Antibody variants against a conserved conjugative plasmid protein

The target was a conserved conjugative plasmid protein from Sulfolobus acidocaldarius.

Target sequence: MSRLVIEMSIRHKELSEIEQRVLRFLLKNDGTALSDIIEKTRSSPNSVTSALRELIEVGLVEERREEVFPRRRFLYLTGKGKVVAKKLDEIYSLLEN

Starting antibody Fv, numbered sequentially along each chain: VH: EVQLVESGGGLVQPGGSLRLSCAASGFTFSNIYLDWVRQAPGKGLEWVADVNWDSGNAIYNQRFKGRFTLSVDRSKNTLYLQMNSLRAEDTAVYYCARDKSFSAAFDYWGQGTLVTVSS VL: DIQMTQSPSSLSASVGDRVTITCKASQDIITELAWYQQKPGKAPKLLIYSAFILQTGVPSRFSGSGSGTDFTLTISSLQPEDFATYYCQQDDEDPYTFGQGTKVEIK

In silico complex, binder last:
């Protein structure tokens, strides 16, 4: 965990571990259904649901509903969300090496 | 303050038509769905239809196929439900409700308007 | 269409009781479930959305749990104003559908 992530969290909120995972997943998989996010982050439905609601509230993620049956909901990074997710990826890349 | 006010209910004979109105105020209309939900006397709730306020795209419960039509008048912030070929089983209180795409639920409801279909 | 089945259809309880109402979906709806309270002559009032998230202004004695197909609404200590009919509703896919209701009556 770097000071950059902490500084961004302190200004608005701290991002939980699951919230960070969801952001980084969406960076590579923008426009994904809730069920796929749950599966690919290997997290419980309730923890992902809670994370997504928080990320939407702070303006990092948005939800769009299909206009045709079954009108599934898909999750996208906002412009701000993409910036935050890229910073997180940079941090984790540094930790790897 | 969010407000949804239905009107246009009343007594109509089978086969008749009626247009319901839902006057909406007190919130931004960006990224919003407005819905009609009905409740027959002494019975549960049944979703009728909704419209995406921004696109005007309407989706209907197939049970009402071809008989009910939604429309919006953005200049009056009003949603309409045109009901045709009415039947006795359409007798119900009709509620207007708001469903934000991010909320996944109906967070505001009007008081409802009663439609009675009988001879 | 997704069928929503509530249990029980009605129950009698006293002020202070813990009340549990269940709702079963005919298919996996993940967490796309809401709970409503309705009093006679009034519109429904949203209590819980996304299976477990409390709507603003709703007392903390209300809570929701579950995911997938099995969901529960709990009232931890029943109050006089909680005697009403409760409905679950899925909004995972259209047509959005409601359970048949659970009437909570004073014993």
């Amino acid at each position: 965990m770097s000071r950059l992530v902490i500084e961004m969290s302190i200004r608005h909120k701290e991002l939980s571990e699951i919230e960070q995972r969801v952001l980084r997943f969406l960076l590579k998989n923008d426009g994904t259904a809730l069920s796929d996010i749950i599966e690919k982050t290997r997290s419980s439905p309730n923890s992902v649901t809670s994370a997504l609601r928080e990320l939407i509230e702070v303006g990092l993620v948005e939800e769009r509903r299909e206009e045709v049956f079954p009108r599934r909901r898909f999750l996208y990074l906002t412009g701000k969300g993409k910036v935050v997710a890229k910073k997180l990826d940079e941090i984790y890349s540094l930790l790897e090496n | 303050e969010v407000q949804l006010v239905e009107s246009g209910g009343g007594l109509v004979q089978p086969g008749g038509s009626l247009r319901l109105s839902c006057a909406a105020s007190g919130f931004t209309f960006s990224n919003i769905y407005l819905d009609w939900v009905r409740q027959a006397p002494g019975k549960g709730l049944e979703w009728v239809a909704d419209v995406n306020w921004d696109s005007g795209n309407a989706i209907y419960n197939q049970r009402f196929k071809g008989r009910f039509t939604l429309s919006v008048d953005r200049s009056k912030n009003t949603l309409y439900l045109q009901m045709n070929s009415l039947r006795a089983e359409d007798t119900a209180v009709y509620y207007c409700a708001r469903d934000k795409s991010f909320s996944a639920a109906f967070d505001y409801w009007g008081q409802g308007t009663l439609v009675t279909v009988s001879s | 269409d997704i069928q929503m089945t509530q249990s029980p259809s009605s129950l009698s309880a006293s002020v202070g009781d813990r009340v549990t109402i269940t709702c079963k979906a005919s298919q996996d709806i993940i967490t796309e479930l809401a709970w409503y309270q309705q009093k006679p002559g009034k519109a429904p009032k949203l209590l819980i959305y996304s299976a477990f998230i409390l709507q603003t202004g709703v007392p903390s004695r209300f809570s929701g749990s579950g995911s997938g197909t099995d969901f529960t609404l709990t009232i931890s200590s029943l109050q006089p104003e909680d005697f009403a009919t409760y409905y679950c509703q899925q909004d995972d896919e259209d047509p959005y559908t409601f359970g048949q209701g659970t009437k909570v009556e004073i014993k």

Every structure and every change in binding described here came from computation, with nothing measured.

1. The first variant, L:D92L, was far superior to the starting design by the score. (H: and L: mark the antibody's heavy and light chains; residues without a prefix belong to the target.) The aspartate, in CDR-L3, had only grazed P70, R71 and R73, and the leucine only grazed R73. Across the interface, H:Y33, H:N52 and H:N57 lost hydrogen bonds to E67, while H:Y33, H:D50 and H:N57 gained contacts with R71. Removing a charge from a crowded run of acidic residues may have let the loops settle differently. This variant became the baseline.

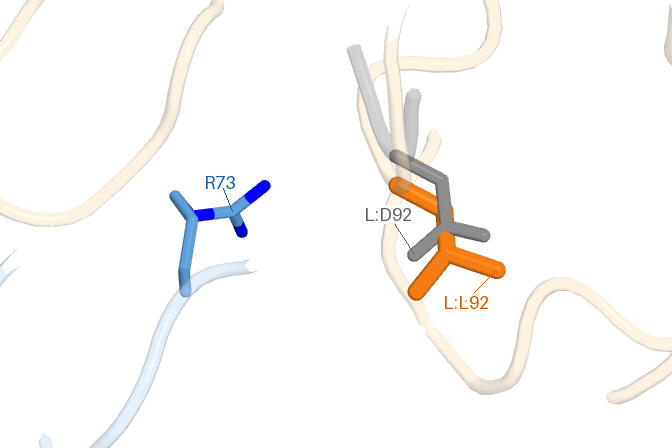
L:D92L beside R73, with the old side chain in gray, the new one in orange and target residues in blue. Only one of the repeated predictions is pictured each time, with dashes for its possible hydrogen bonds; the description keeps to bonds found in a majority of the models.

2. Replacing a CDR-H1 tyrosine, H:Y33E, was expected to hurt greatly. The ring had lain against R65 and R71. Glutamate formed salt bridges with both, but H:D50 and H:N57 lost some of their contacts with R71. A broad ring apparently suited these arginines better than another charge did.

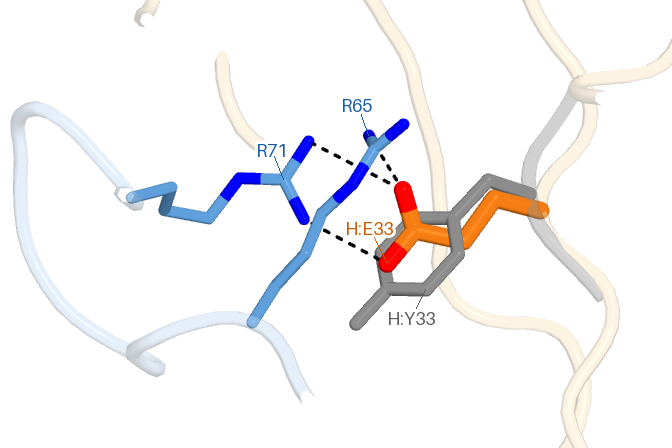
H:Y33E with R65 and R71.

3. H:K100T, in CDR-H3, was far inferior to the baseline by the score. Both residues hydrogen-bonded to R65 through the backbone, so the direct contacts did not explain the result. Elsewhere, H:Y33 and H:D50 no longer rested against R71, and hydrogen bonds to E67 returned. A short, branched side chain may have altered the loop's shape.

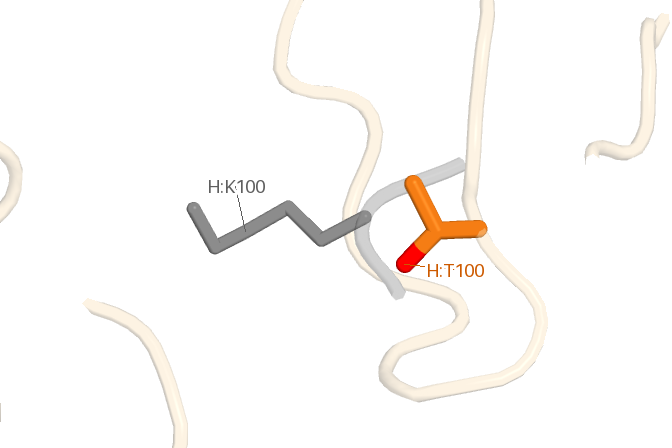
H:K100T, with the old binder laid onto the new pose and no target residue near enough to draw.

4. Back in CDR-L3, L:D94T was expected to help. Aspartate had touched F69 and P70 and formed a salt bridge with R71. Threonine kept the backbone-to-backbone hydrogen bond with P70, added another bond to that proline's backbone and nestled against R71. A small hydroxyl side chain seemed to fit this target loop well enough to outweigh the lost salt bridge. The replacement joined L:D92L in the baseline.

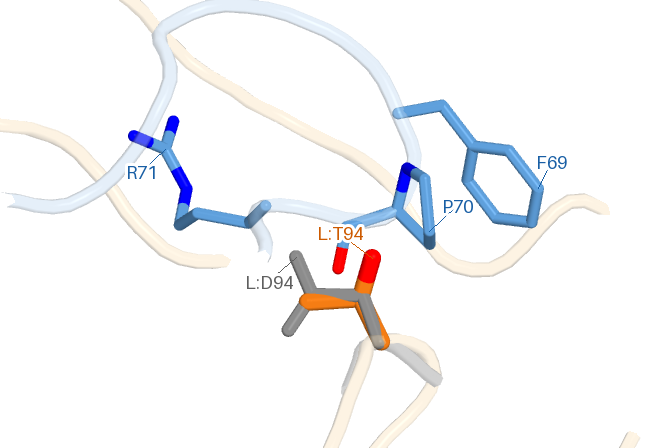
L:D94T with F69, P70 and R71.

5. With H:Y33A, the design was inferior by the score. Tyrosine had covered R65 and R71 and hydrogen-bonded to R71, whereas alanine made no lasting contact. L:D91 and L:Y96 picked up contacts with R65, but H:K100 lost its bond there, and H:F102 slipped away from T49 and L52. As with glutamate, the likely cost was the missing ring.

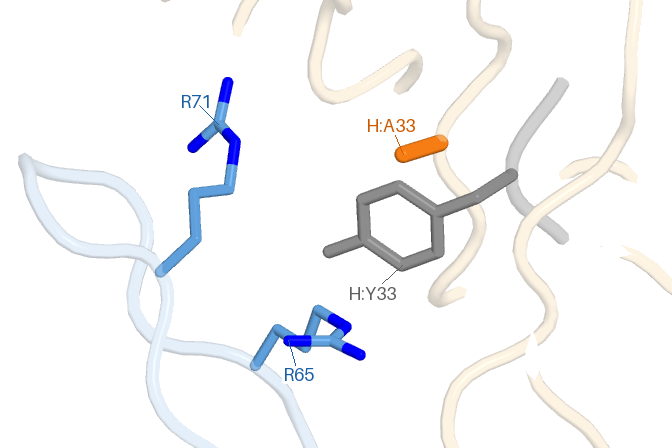
H:Y33A with R65 and R71.

6. Together, H:S55K, H:K100W, H:A104Y and L:E32V left the score about level. The new lysine reached E67, and the tyrosine lay against E63 and R73, hydrogen-bonding to E63. In exchange, tryptophan lost the backbone bond to R65, and valine gave up the salt bridge with R73 and most of the contact with L34. Gains and losses may have cancelled, and the baseline stayed.

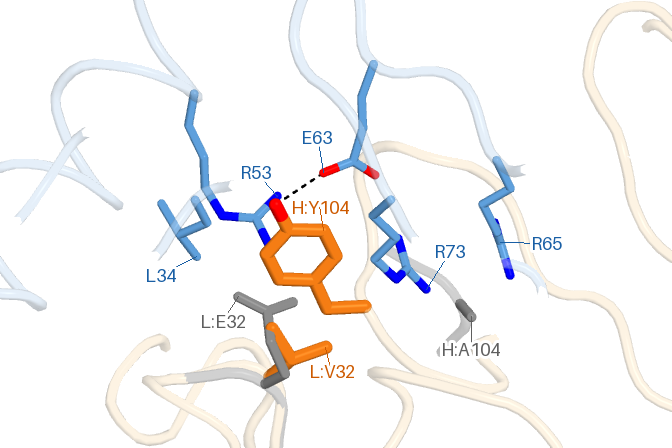
H:A104Y and L:E32V among L34, R53, E63, R65 and R73.

7. H:S101R was expected neither to help nor to hurt. The CDR-H3 serine had just brushed E63, and arginine found no steady partner, even with that acidic residue nearby. The side chain probably contributed little to the interface, and the replacement was not kept.

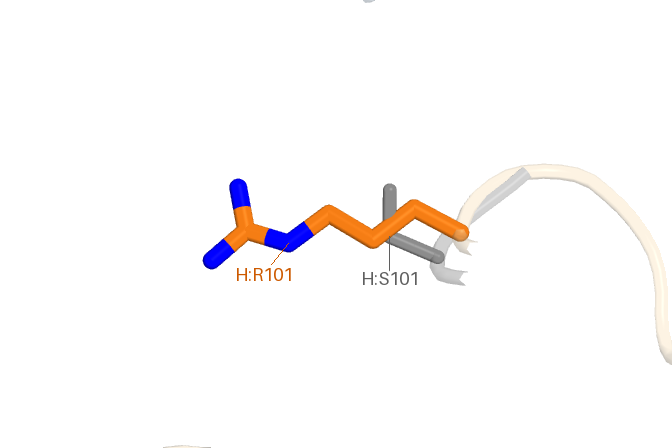
H:S101R, with no target residue near enough to draw.

8. The score put H:D99T on a par with the baseline. In CDR-H3, threonine exchanged aspartate's salt bridge with R65 for a hydrogen bond and still rested against the arginine. H:S103 gained a backbone bond to E63, while H:N57 lost its bond to the E67 backbone and H:F102 left T49. A neutral partner seemed sufficient for R65 here. The baseline was unchanged.

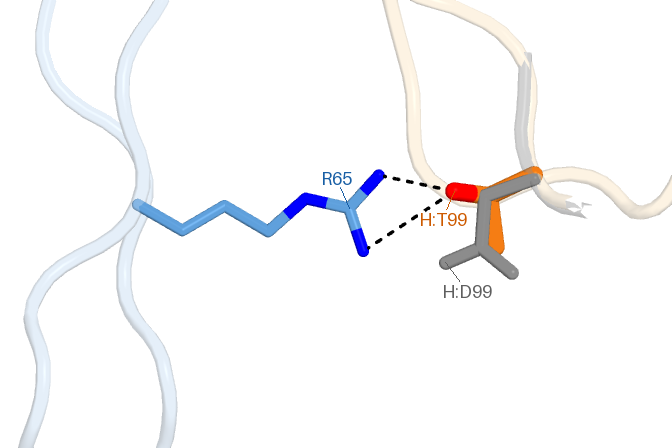
H:D99T with R65.

9. The combination of H:D50E, H:A104P, L:Y49F and L:S50I was expected to hurt badly. The complex could not be modelled reliably, so no new contacts could be read. In the baseline, H:D50 of CDR-H2 had formed a salt bridge with R71, while the other replaced residues only skimmed the target. A longer acid might have misplaced that bridge, or proline might have distorted CDR-H3, but no replacement was isolated.

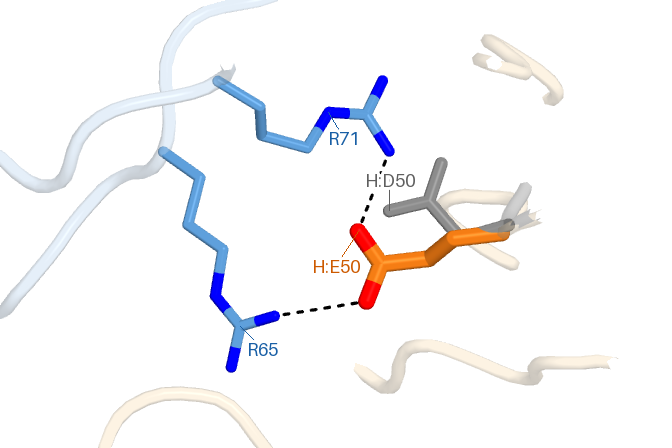
H:D50E with R65 and R71.

10. A variant carrying H:Y33F, H:D50E, H:D99N and L:L92Q was far inferior by the score. Phenylalanine still covered R65 and R71 but lacked the hydroxyl that had bonded to R71. Glutamate kept the salt bridge with R71 without the close fit, asparagine lost steady contact with R65, and glutamine made only glancing contacts. The hold on both arginines appeared to loosen, though the blame could not be divided.

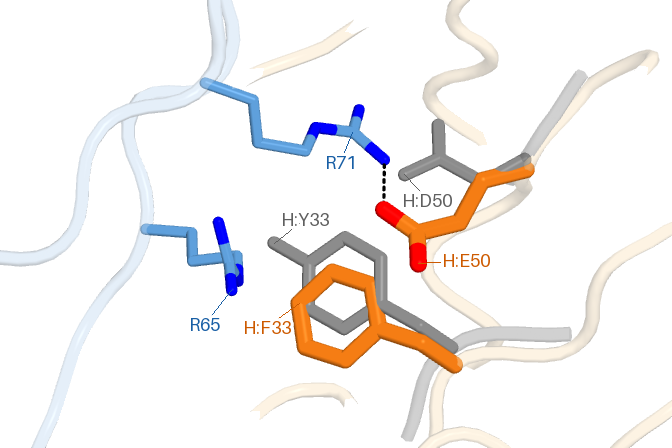
H:Y33F and H:D50E with R65 and R71.

11. L:L92K was comparable to the baseline by the score. Leucine had brushed R73, and lysine did little more, brushing R72 and R73. Since a positive side chain served as well as a hydrophobic one, the earlier gain here probably came from removing aspartate. Leucine stayed.

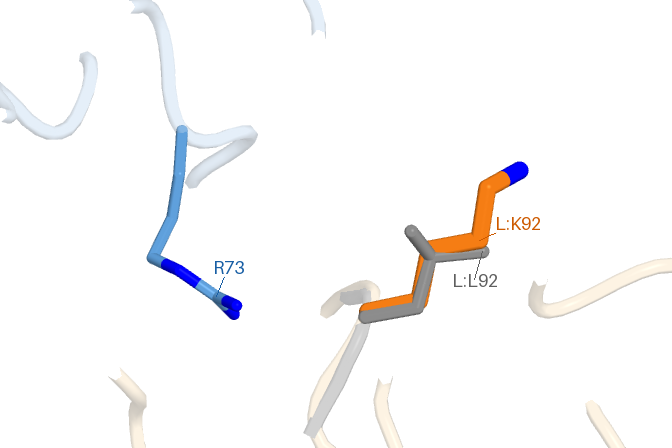
L:L92K beside R73.

12. H:D99S was expected to make little difference. Like threonine, serine replaced the salt bridge to R65 with a hydrogen bond, and H:S103 again gained a backbone bond to E63. A small hydroxyl thus looked like an adequate substitute for the charge, but the baseline was retained.

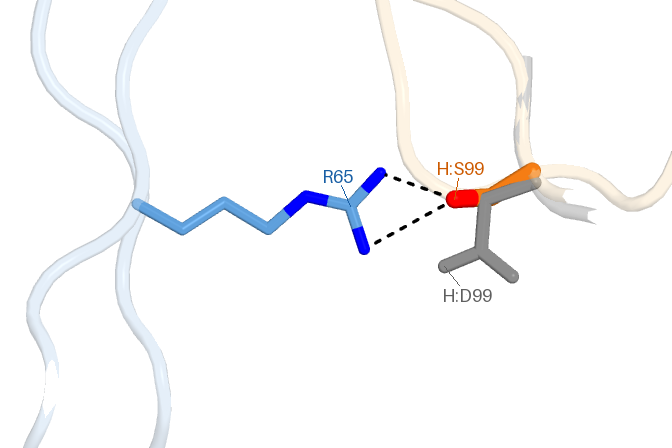
H:D99S with R65.

13. Combining H:D50P, H:A58G, H:S101A and L:F52L gave a variant far inferior by the score. Its position on the target was too uncertain for contacts to be assigned. Proline removed the acid that had paired with R71, and leucine removed the CDR-L2 ring that had lain against N46 and T49. The other replaced residues had been peripheral. Either loss was a plausible cause, as was a changed CDR-H2 backbone.

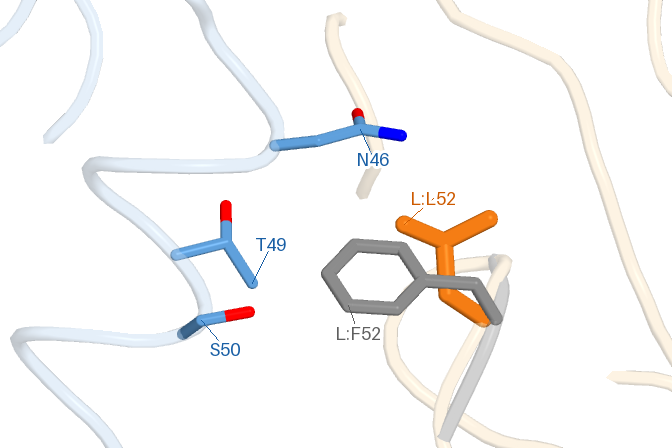
L:F52L with N46, T49 and S50, the variant laid onto the earlier design's pose.

14. The set H:N57D, H:K100R, L:Y49R and L:E93D was expected to hurt severely. H:N57, in CDR-H2, had hydrogen-bonded to R71 and the E67 backbone; aspartate lost those bonds and put a negative charge beside E67. In the light-chain framework, the new arginine put a positive charge beside R53. The replacements at H:100 and L:93 kept their contacts with R65 and P70, respectively. Repulsion between like charges was a likely explanation, though neither clash was tested alone.

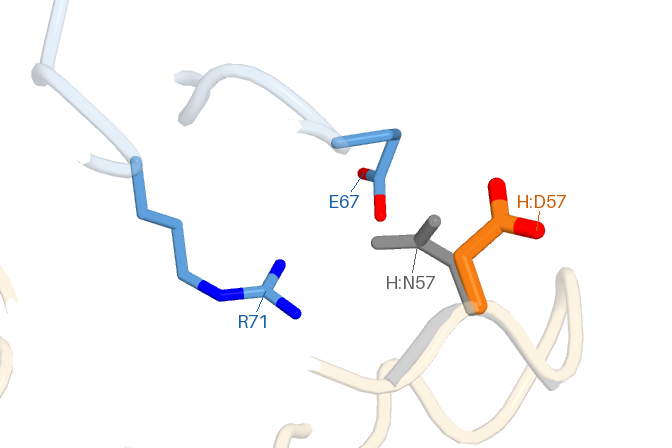
H:N57D with E67 and R71.

15. The variant with H:D99T, H:S101R, H:S103G and L:E32S was superior by the score. Threonine hydrogen-bonded to R65, and arginine only grazed E63. Glycine kept the backbone bond to R65 and added one to E63, perhaps because its flexibility let CDR-H3 fit the target strand. In CDR-L1, serine traded the salt bridge with R73 for a hydrogen bond and gave up contact with L34. H:D99T and H:S101R had each been neutral alone, so the gain presumably involved the other replacements or the combination. All four entered the baseline.

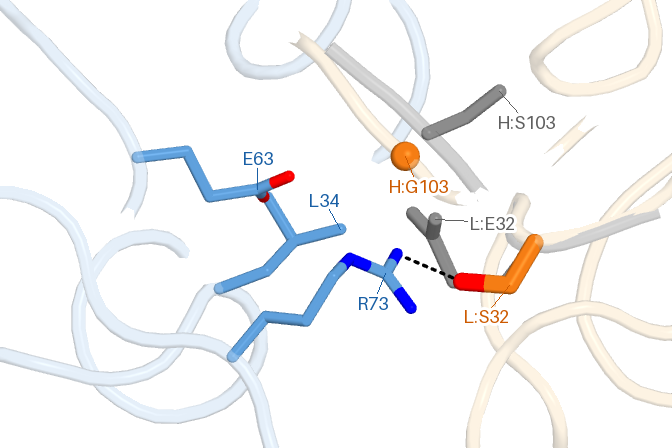
H:S103G and L:E32S with L34, E63 and R73.

16. H:A58V left the score essentially unchanged. Alanine and valine alike sat at the fringe of R71, although H:Y33 regained a hydrogen bond to that arginine. Extra bulk at this CDR-H2 position seemed to offer nothing, and it was not kept.

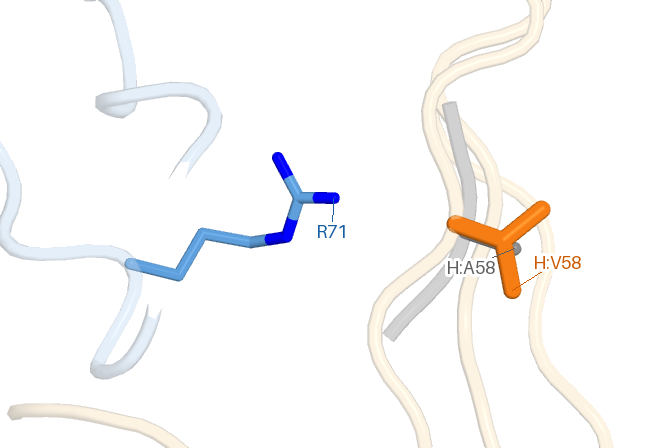
H:A58V beside R71.

The best design was therefore variant 15, carrying H:D99T, H:S101R, H:S103G, L:E32S, L:D92L and L:D94T. It was far superior to the start by the score, and its interface was predicted with confidence.

Final sequences: VH: EVQLVESGGGLVQPGGSLRLSCAASGFTFSNIYLDWVRQAPGKGLEWVADVNWDSGNAIYNQRFKGRFTLSVDRSKNTLYLQMNSLRAEDTAVYYCARTKRFGAAFDYWGQGTLVTVSS VL: DIQMTQSPSSLSASVGDRVTITCKASQDIITSLAWYQQKPGKAPKLLIYSAFILQTGVPSRFSGSGSGTDFTLTISSLQPEDFATYYCQQDLETPYTFGQGTKVEIK

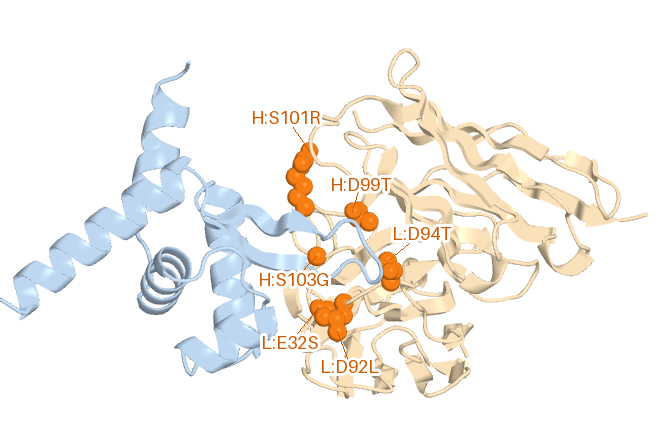
The whole final complex, with the target in pale blue, the binder in pale orange and side chains that differ from the start as orange spheres.

The predictions favored a binder that surrounded R65, R71 and R73 with close-fitting, often neutral partners. R71 was held by the ring of H:Y33, the short acid H:D50, the amide H:N57, the hydrophobic H:I59 and the small hydroxyl residue L:T94, which also bonded to the P70 backbone. R65 accepted a hydroxyl at H:99 and backbone bonds from H:K100 and H:G103. R73 kept a salt bridge with L:D91 and a hydrogen bond with L:S32. On the helices, the models placed aromatic and hydrophobic side chains: H:F102 against T49, L52, R53 and I56, L:F52 against N46 and T49, and L:I30 against L34 and S35. These positions were never changed individually.

The predictions went against removing the ring at H:33, placing threonine at H:100 and keeping aspartate at L:92 or L:94. Less certainly, because the replacements came in groups, they disfavored altering H:D50 and setting like charges beside E67 or R53. Despite all its arginines, this target was predicted to prefer a few well-placed acids among rings, hydroxyls and backbone hydrogen bonds to a more heavily acidic surface.